# An antibody Fv against a Bacillaceae cupin

The target is a cupin domain-containing protein from Bacillaceae, possibly a single domain of it. The antibody's site combines aromatic side chains on the target's strands with neighbouring loops that are mostly polar or charged.

Target sequence: MENIFNLQELMNKFKGSEHSYNEFFNTSSMSVGIYELKAGEIDTQQPHTEDELYFIISGESQMFVGENHFTVKDGSFVFVEKNVKHQFYDIKKDLTVIVIFSPAEYTLAK

Starting Fv: VH: EVQLQQSGPELEKPGASVKISCMASGYDFTKYAMNWVKQSNGKSLEWIGNIVPSNGRTRYNQKFKDKATLTVDKSSSTAYMQLKSLTSEDSAVYYCARWNMSLDTDEDDDYWGQGTSVTVSS VL: DIVMTQSPATLSVTPGDRVSLSCRASQSIGFFLHWYQQKSHESPRLLIKYASKSVIPSRFSGSGSGSDFTLSINSVEPEDVGVYYCQNLFQGEITFGSGTKLEIK

Predicted structure:
């Protein structure tokens, strides 16, 4: 298991990926990946069965979590409780987001 | 001026494949996702999916994921949709569309191609 | 899937009438609702973004949020003949209503 990761190296590794979300770290207690959305893109993610913490590395967008709507930008942290609806929208600048699941993504999915 | 020019009408036999093109001009092709929409019987609208030209990422309506394949050619600013294993249910008009999802009303808005008619003979 | 129900299916009106077209979502979609007009032999044309944001100043206005939405035309003109669609965009589950056909008596 690798203990150190470099953001630019990860982003280069995932360049050309078919997926907006690319996982780079997974244990029984958590998983972590990079989520990327272009300005004007539609965020199609669905509620997850795991808690999520989002960290906006770069970008600017509106977001809702449940009934709460707010702006996110570079340096924003967003907590999303399991099974809560959420979406980035009105993406004004390309988003690069670290997503941390606890426990690992799909651990609680049926 | 933004334009989406689609390829012409297609008449195909059941079981064939067809590839529809959508050539974009008047904007930076890599900055907007390209959406595809099916219109059946001159009325019913269904979203097929979209593609992000800058990296080729696609998203599909589950109904169409085994029917349609979306690709792009950045050098020609052209999006493509391939429909495989055609049946009479695939007879429809197909649109490409560039949607602007901004909350602002003073930005560039939606642009749609003129539509491509696909007819699958029985 | 989020089902969008439009009513009435057909609306016959006289020029100058004020009319309202209904669109209902099978679950709450917030304000993630667009309205389109499609005239005969043409591509759809965006009228309203996000339930109430008019794309151009016009006789068209939108209202509602959650699951109940209305498109209003404050004075119908002959060129408004066509089919009007609502479009759900909530969480990228893009679905369209079946349309309301507007026609002149």
């Amino acid at each position: 298991m690798e203990n150190i990761f470099n953001l630019q190296e990860l982003m280069n590794k995932f360049k050309g990926s078919e997926h907006s979300y690319n996982e780079f770290f997974n244990t029984s207690s958590m998983s972590v990946g990079i989520y990327e959305l272009k300005a004007g893109e539609i965020d199609t993610q669905q509620p997850h069965t795991e808690d999520e913490l989002y960290f906006i590395i770069s970008g600017e967008s509106q977001m809702f979590v449940g009934e709460n709507h707010f702006t996110v930008k570079d340096g924003s942290f967003v907590f999303v409780e399991k099974n809560v609806k959420h979406q980035f929208y009105d993406i004004k600048k390309d988003l690069t987001v670290i997503v941390i699941f606890s426990p690992a993504e799909y651990t609680l999915a049926k | 001026e933004v334009q989406l020019q689609q390829s012409g009408p297609e008449l195909e036999k059941p079981g064939a494949s067809v590839k529809i093109s959508c050539m974009a001009s008047g904007y930076d092709f890599t900055k907007y996702a390209m959406n595809w929409v099916k219109q059946s019987n001159g009325k019913s609208l269904e979203w097929i999916g979209n593609i992000v030209p800058s990296n080729g990422r696609t998203r599909y309506n589950q109904k169409f994921k085994d029917k349609a394949t979306l690709t792009v050619d950045k050098s020609s600013s052209t999006a493509y949709m391939q429909l495989k294993s055609l049946t009479s249910e695939d007879s429809a008009v197909y649109y490409c569309a560039r949607w602007n999802m901004s909350l602002d009303t003073d930005e560039d808005d939606d642009y749609w191609g003129q539509g491509t008619s696909v007819t699958v003979s029985s | 899937d989020i089902v969008m129900t439009q009513s009435p299916a057909t609306l016959s009106v006289t020029p100058g009438d004020r009319v309202s077209l209904s669109c209902r979502a099978s679950q709450s979609i917030g304000f993630f609702l667009h309205w389109y007009q499609q005239k005969s032999h043409e591509s759809p044309r965006l009228l309203i973004k996000y339930a109430s944001k008019s794309v151009i100043p016009s006789r068209f206005s939108g209202s509602g949020s959650g699951s109940d939405f209305t498109l209003s035309i404050n004075s119908v003109e002959p060129e408004d003949v066509g089919v009007y669609y609502c479009q759900n965009l909530f969480q990228g589950e893009i679905t369209f209503g079946s349309g309301t056909k507007l026609e002149i008596k």

All structures and effects on binding described here are computed, not measured. Antibody residues are marked HC (heavy chain) or LC (light chain) and numbered sequentially along each chain; unmarked residues belong to the target. Each mutant is made from the running best and compared with it.

## LC G92R

LC G92, in CDR-L3, only grazes I42, D43, T44 and Q87. Arginine here is strongly disfavored by the calculation. The mutant has no reliable pose, plausibly because a long side chain cannot fit so close to the target's loop.

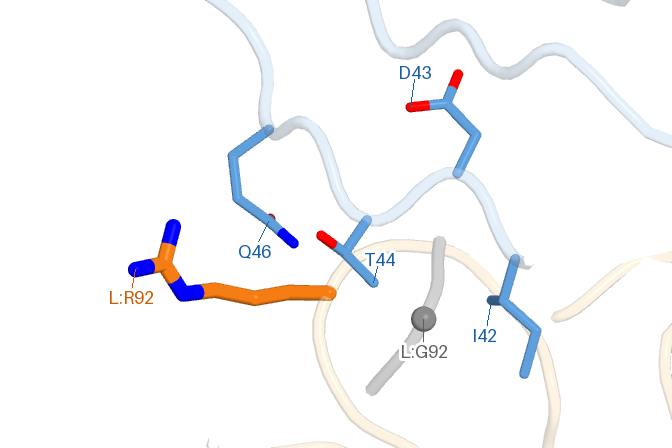
LC G92R laid onto the earlier pose (old side chain gray, new orange), with target I42, D43, T44 and Q46 in blue. In every panel, a dashed line is a polar contact in that particular model; the text follows the consensus of the predictions, so the two can differ.

## HC R59Y

In CDR-H2, HC R59 rests against T44 and hydrogen-bonds to it. Tyrosine leaves predicted binding about the same, so arginine stays. The ring still meets T44, and new hydrogen bonds to S20 and E41 may offset the one lost.

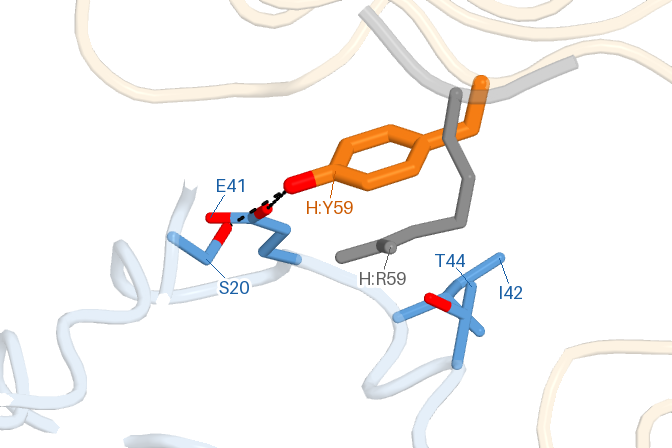
HC R59Y with target S20, E41, I42 and T44.

## LC F90M

LC F90 of CDR-L3 lies against F64 and K85. With methionine, the modelled interface is about as good, and the mutation is not kept. LC M90 loses K85 but retains F64, suggesting that a flexible nonpolar chain can stand in for the ring.

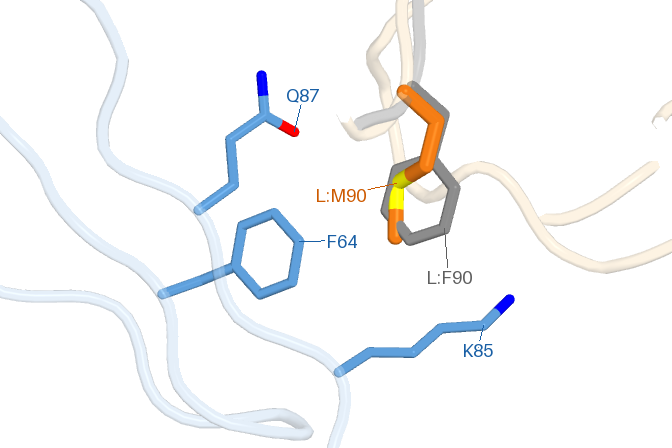
LC F90M with target F64, K85 and Q87.

## LC F32Y

LC F32, in CDR-L1, sits on the strand residues F64, Q87 and Y89. Adding a hydroxyl is predicted to weaken binding greatly. No dependable pose emerges; the hydroxyl may crowd this patch or be buried without a partner.

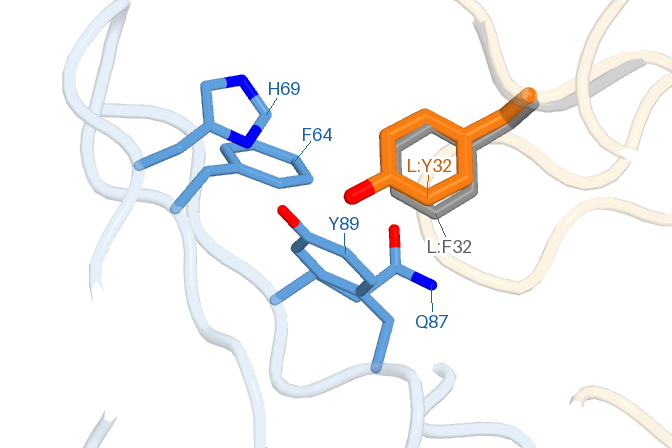
LC F32Y laid onto the earlier pose, with target F64, H69, Q87 and Y89.

## LC G92D

Aspartate replaces the glycine that skims the I42–T44 loop and Q87. The modelled interface deteriorates. LC D92 touches T44 and hydrogen-bonds to Q46, and HC W99 and LC I94 reach I42, but LC Q91 loses its packing against Q87. As with arginine, making room for a side chain may cost more than it returns.

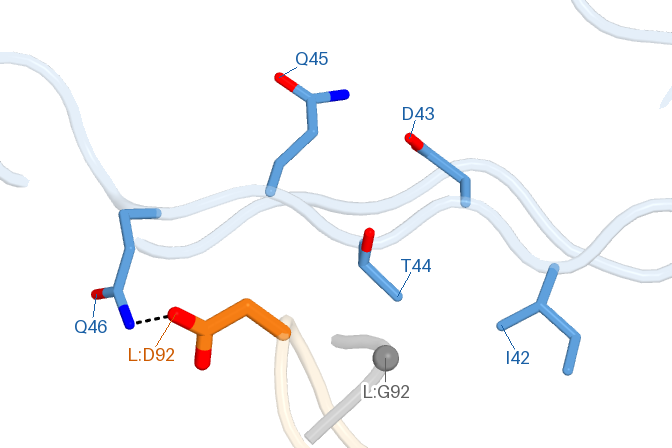
LC G92D with target I42, D43, T44, Q45 and Q46.

## HC M101N and LC F32D

Two nonpolar residues become polar: HC M101 of CDR-H3, which covers I42, and LC F32, which meets F64, Q87 and Y89. This mutant is far less likely to bind, by the model, and cannot be placed reliably. Lost hydrophobic contact is a likely cause, though the mutations' shares cannot be separated.

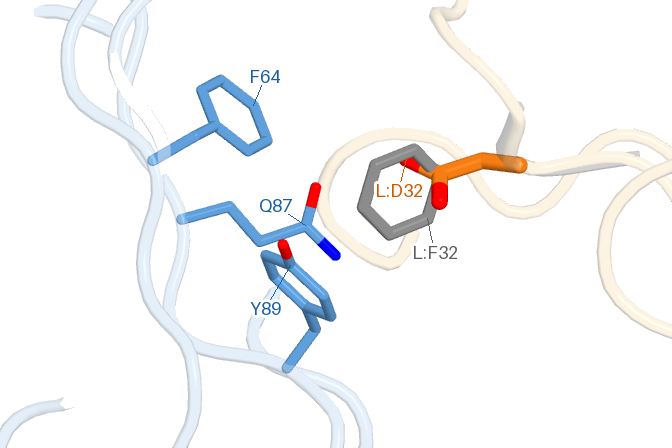
LC F32D laid onto the earlier pose, with target F64, Q87 and Y89.

## HC R57I

HC R57 of CDR-H2 runs along E18, H19 and S20, hydrogen-bonds to the E36 backbone and forms a salt bridge with E41. Isoleucine makes little difference to the calculation, so arginine remains. The packing survives while both polar links vanish. Compensation may come from LC G92, which gains a main-chain hydrogen bond with D43, and LC I94, which reaches I42.

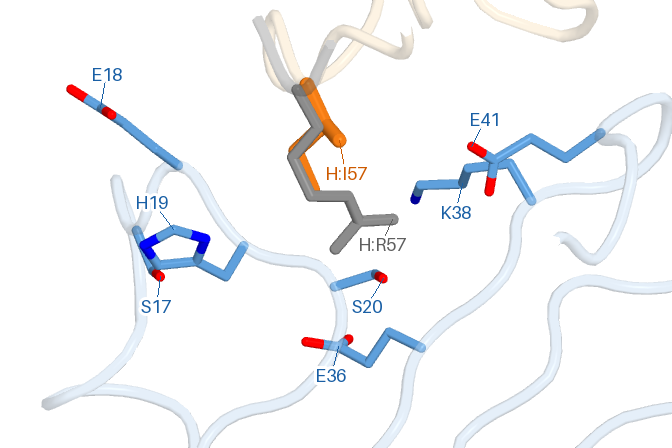
HC R57I with target E18, H19, S20, E36 and E41.

## LC F32H

Histidine takes the place of the phenyl ring on F64, Q87 and Y89. The mutation is predicted to impair binding severely, and no trustworthy pose results. Together with the tyrosine mutant, this suggests that aromaticity is insufficient and the patch prefers a wholly nonpolar ring.

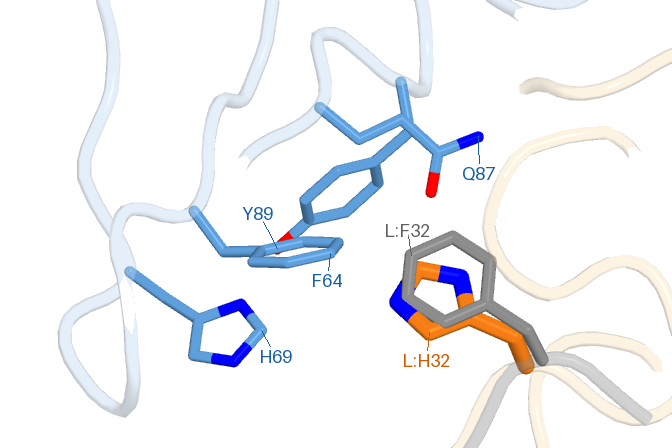
LC F32H with target F64, H69, Q87 and Y89.

## HC L103F and LC F31Y

HC L103 of CDR-H3 touches D90 and bonds to it through its backbone, while LC F31 of CDR-L1 contacts H69 and Y89. When both are enlarged, the modelled interface deteriorates sharply. There is no reliable pose to inspect, but either mutation might crowd the strand bearing Y89 and D90.

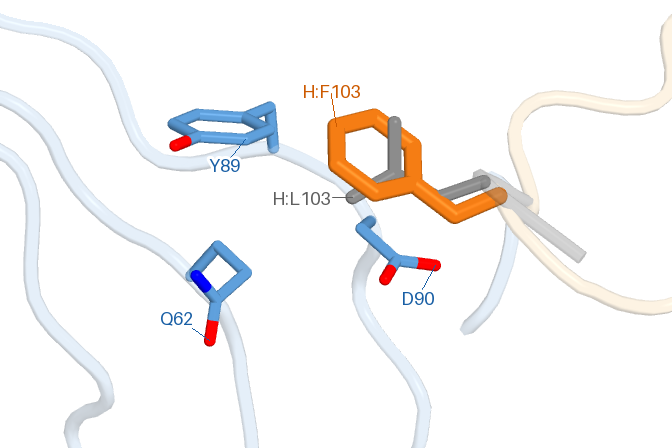
HC L103F with target Q62, Y89 and D90.

## LC Q91K

LC Q91, in CDR-L3, hydrogen-bonds to the backbones of Q45 and H86 and leans on K85 and Q87; its own backbone bonds to Q46 and Q87. The calculation heavily disfavors lysine and finds no convincing placement. A positive charge beside K85, perhaps partly buried, is a plausible cause.

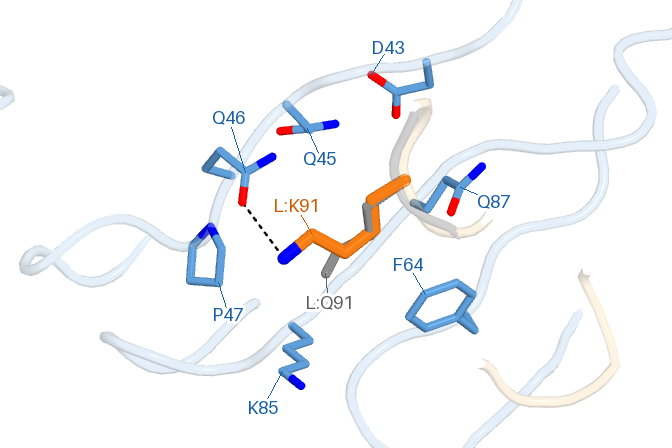
LC Q91K with target Q45, Q46, F64, K85 and Q87.

## LC Q91L

Leucine replaces the same glutamine, removing the amide that bonds to Q45 and H86. The mutation is predicted to strengthen binding, and this mutant becomes the running best. LC L91 nestles against F64 and K85 and keeps the backbone bond to Q87, while HC R57 gains a hydrogen bond to S20. Leucine probably extends the hydrophobic cluster around F64 without the cost of stripping water from an amide or a charge.

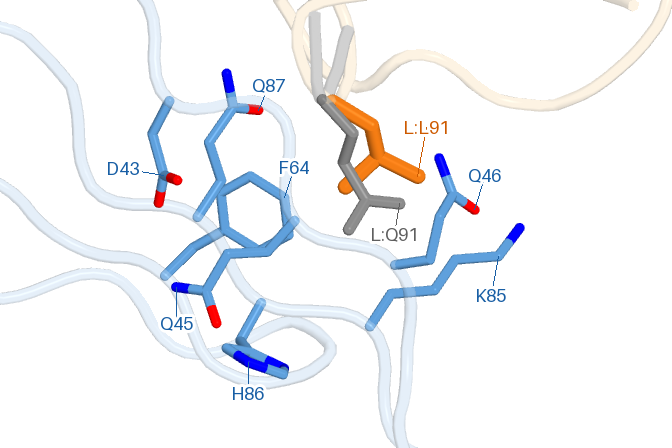
LC Q91L with target Q45, F64, K85, H86 and Q87.

## HC M101L

HC M101, the CDR-H3 partner of I42, becomes leucine. Predicted binding is essentially unchanged, and the running best stands. Leucine covers I42 too, so either aliphatic shape seems adequate.

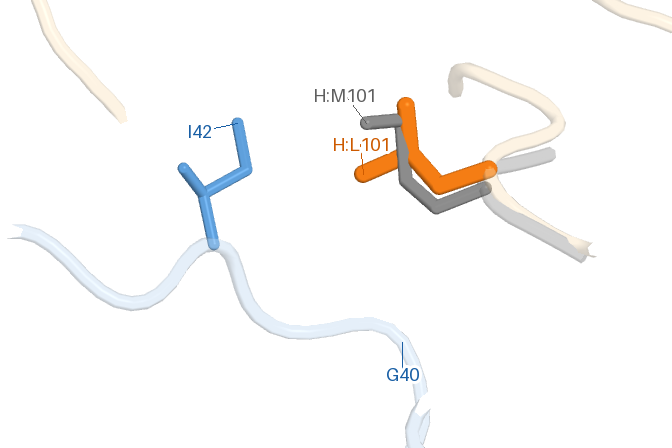
HC M101L with target G40 and I42.

## HC A33S and HC M101L

The same mutation over I42 is now paired with serine at HC A33, a CDR-H1 residue without lasting target contact. The modelled interface improves, and both mutations are carried forward. HC L101 stays on I42, and HC S33 just brushes E41. Since leucine alone is neutral, serine appears to matter, by itself or in combination, although its faint contact does not explain why.

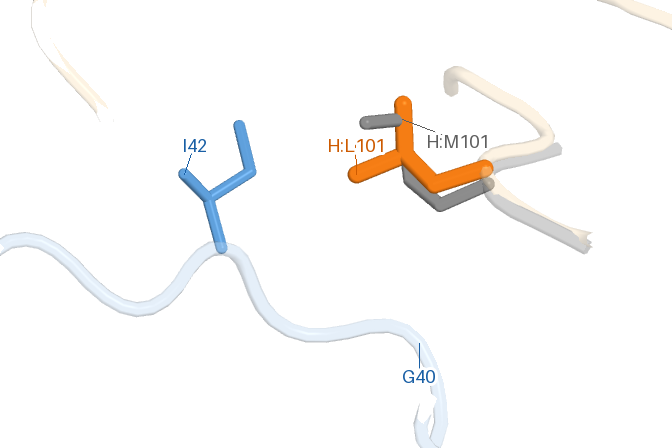
HC M101L in the double mutant, with target G40 and I42.

## HC L103Y and LC F31L

In the running best, HC L103 touches both Y89 and D90, and LC F31 still lies on H69 and Y89. Enlarging the first and shrinking the second is predicted to weaken binding drastically. The pose becomes uncertain. Either mutation could be responsible; as with the earlier pair at these positions, the fit around Y89 seems sensitive to shape.

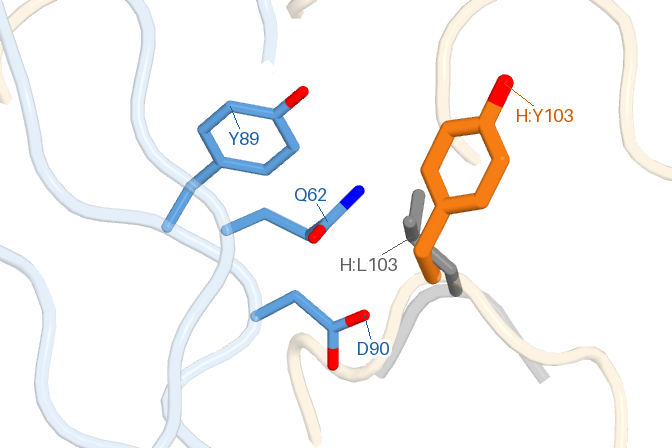
HC L103Y with target Q62, Y89 and D90.

## HC N55K and HC R59H

Both positions lie in CDR-H2. HC N55 scarcely reaches K38, whereas HC R59 now rests on T44, hydrogen-bonds to S20 and T44, and pairs with the charge of E41. The double mutant is more likely to bind, by the model, and becomes the running best.

HC K55 donates a hydrogen bond to the backbone of K15, in a helix. HC H59 keeps only the T44 packing; elsewhere, HC W99 leaves I42 and HC L103 leaves Y89. Lysine's longer reach may supply a useful anchor, but neither mutation is tested alone.

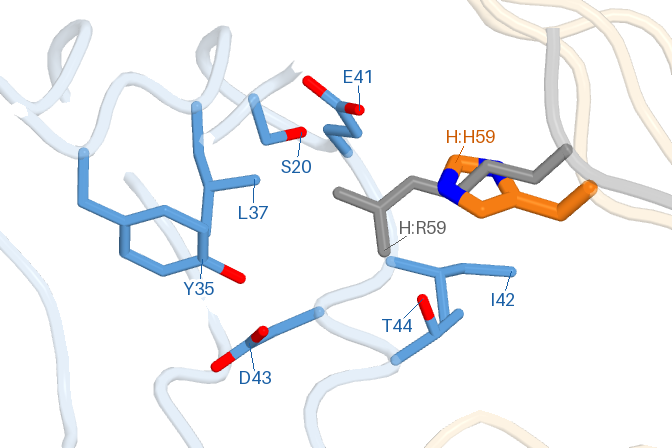
HC R59H with target S20, E41, I42, D43 and T44.

## LC F90Y and LC E93Q

Within CDR-L3, LC F90 contacts F64 and K85, and LC E93 hydrogen-bonds to Q46. The calculation neither favors nor disfavors the pair, which is not adopted. Tyrosine and glutamine reproduce those contacts, suggesting that the hydroxyl has room and that the bond to Q46 needs no charge.

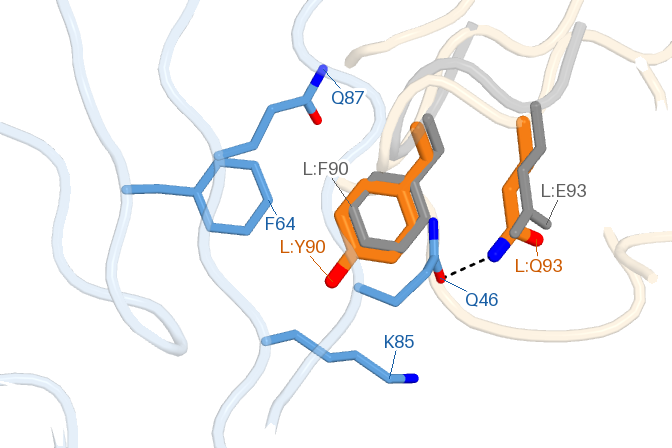
LC F90Y and LC E93Q with target Q46, F64, K85 and Q87.

## The resulting Fv

The overall best carries LC Q91L, HC A33S, HC M101L, HC N55K and HC R59H. By the model it is far more likely to bind than the starting Fv, and its interface is predicted with confidence.

Final Fv: VH: EVQLQQSGPELEKPGASVKISCMASGYDFTKYSMNWVKQSNGKSLEWIGNIVPSKGRTHYNQKFKDKATLTVDKSSSTAYMQLKSLTSEDSAVYYCARWNLSLDTDEDDDYWGQGTSVTVSS VL: DIVMTQSPATLSVTPGDRVSLSCRASQSIGFFLHWYQQKSHESPRLLIKYASKSVIPSRFSGSGSGSDFTLSINSVEPEDVGVYYCQNLFLGEITFGSGTKLEIK

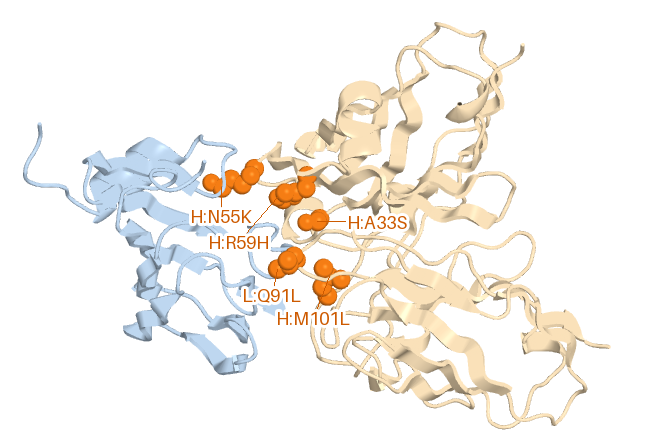
The final complex, with the target pale blue, the Fv pale orange and the mutated side chains as orange spheres.

## What this target wants

The predictions favor a closely fitted nonpolar surface over F64 and Y89, with phenylalanine at LC 32 and leucine at LC 91. Nearby LC 90 is more permissive, accepting methionine or tyrosine. LC F31 and HC L103 are best retained, though they are only tested together. I42 is suited by methionine or leucine at HC 101.

Polar contacts surround this core: HC S102 and HC D104 engage the D90–K92 stretch, LC Q27 meets K85, and LC E93 meets Q46. CDR-H2 tolerates varied chemistry, even loss of the HC R57 salt bridge. The calculation favors HC K55 together with HC H59, and HC S33 alongside HC L101.

The predictions argue against polar groups at LC 32, lysine at LC 91, and charged replacements for LC G92. Extra hydrogen bonds alone are a poor guide here; fit against the aromatic patch appears to matter more.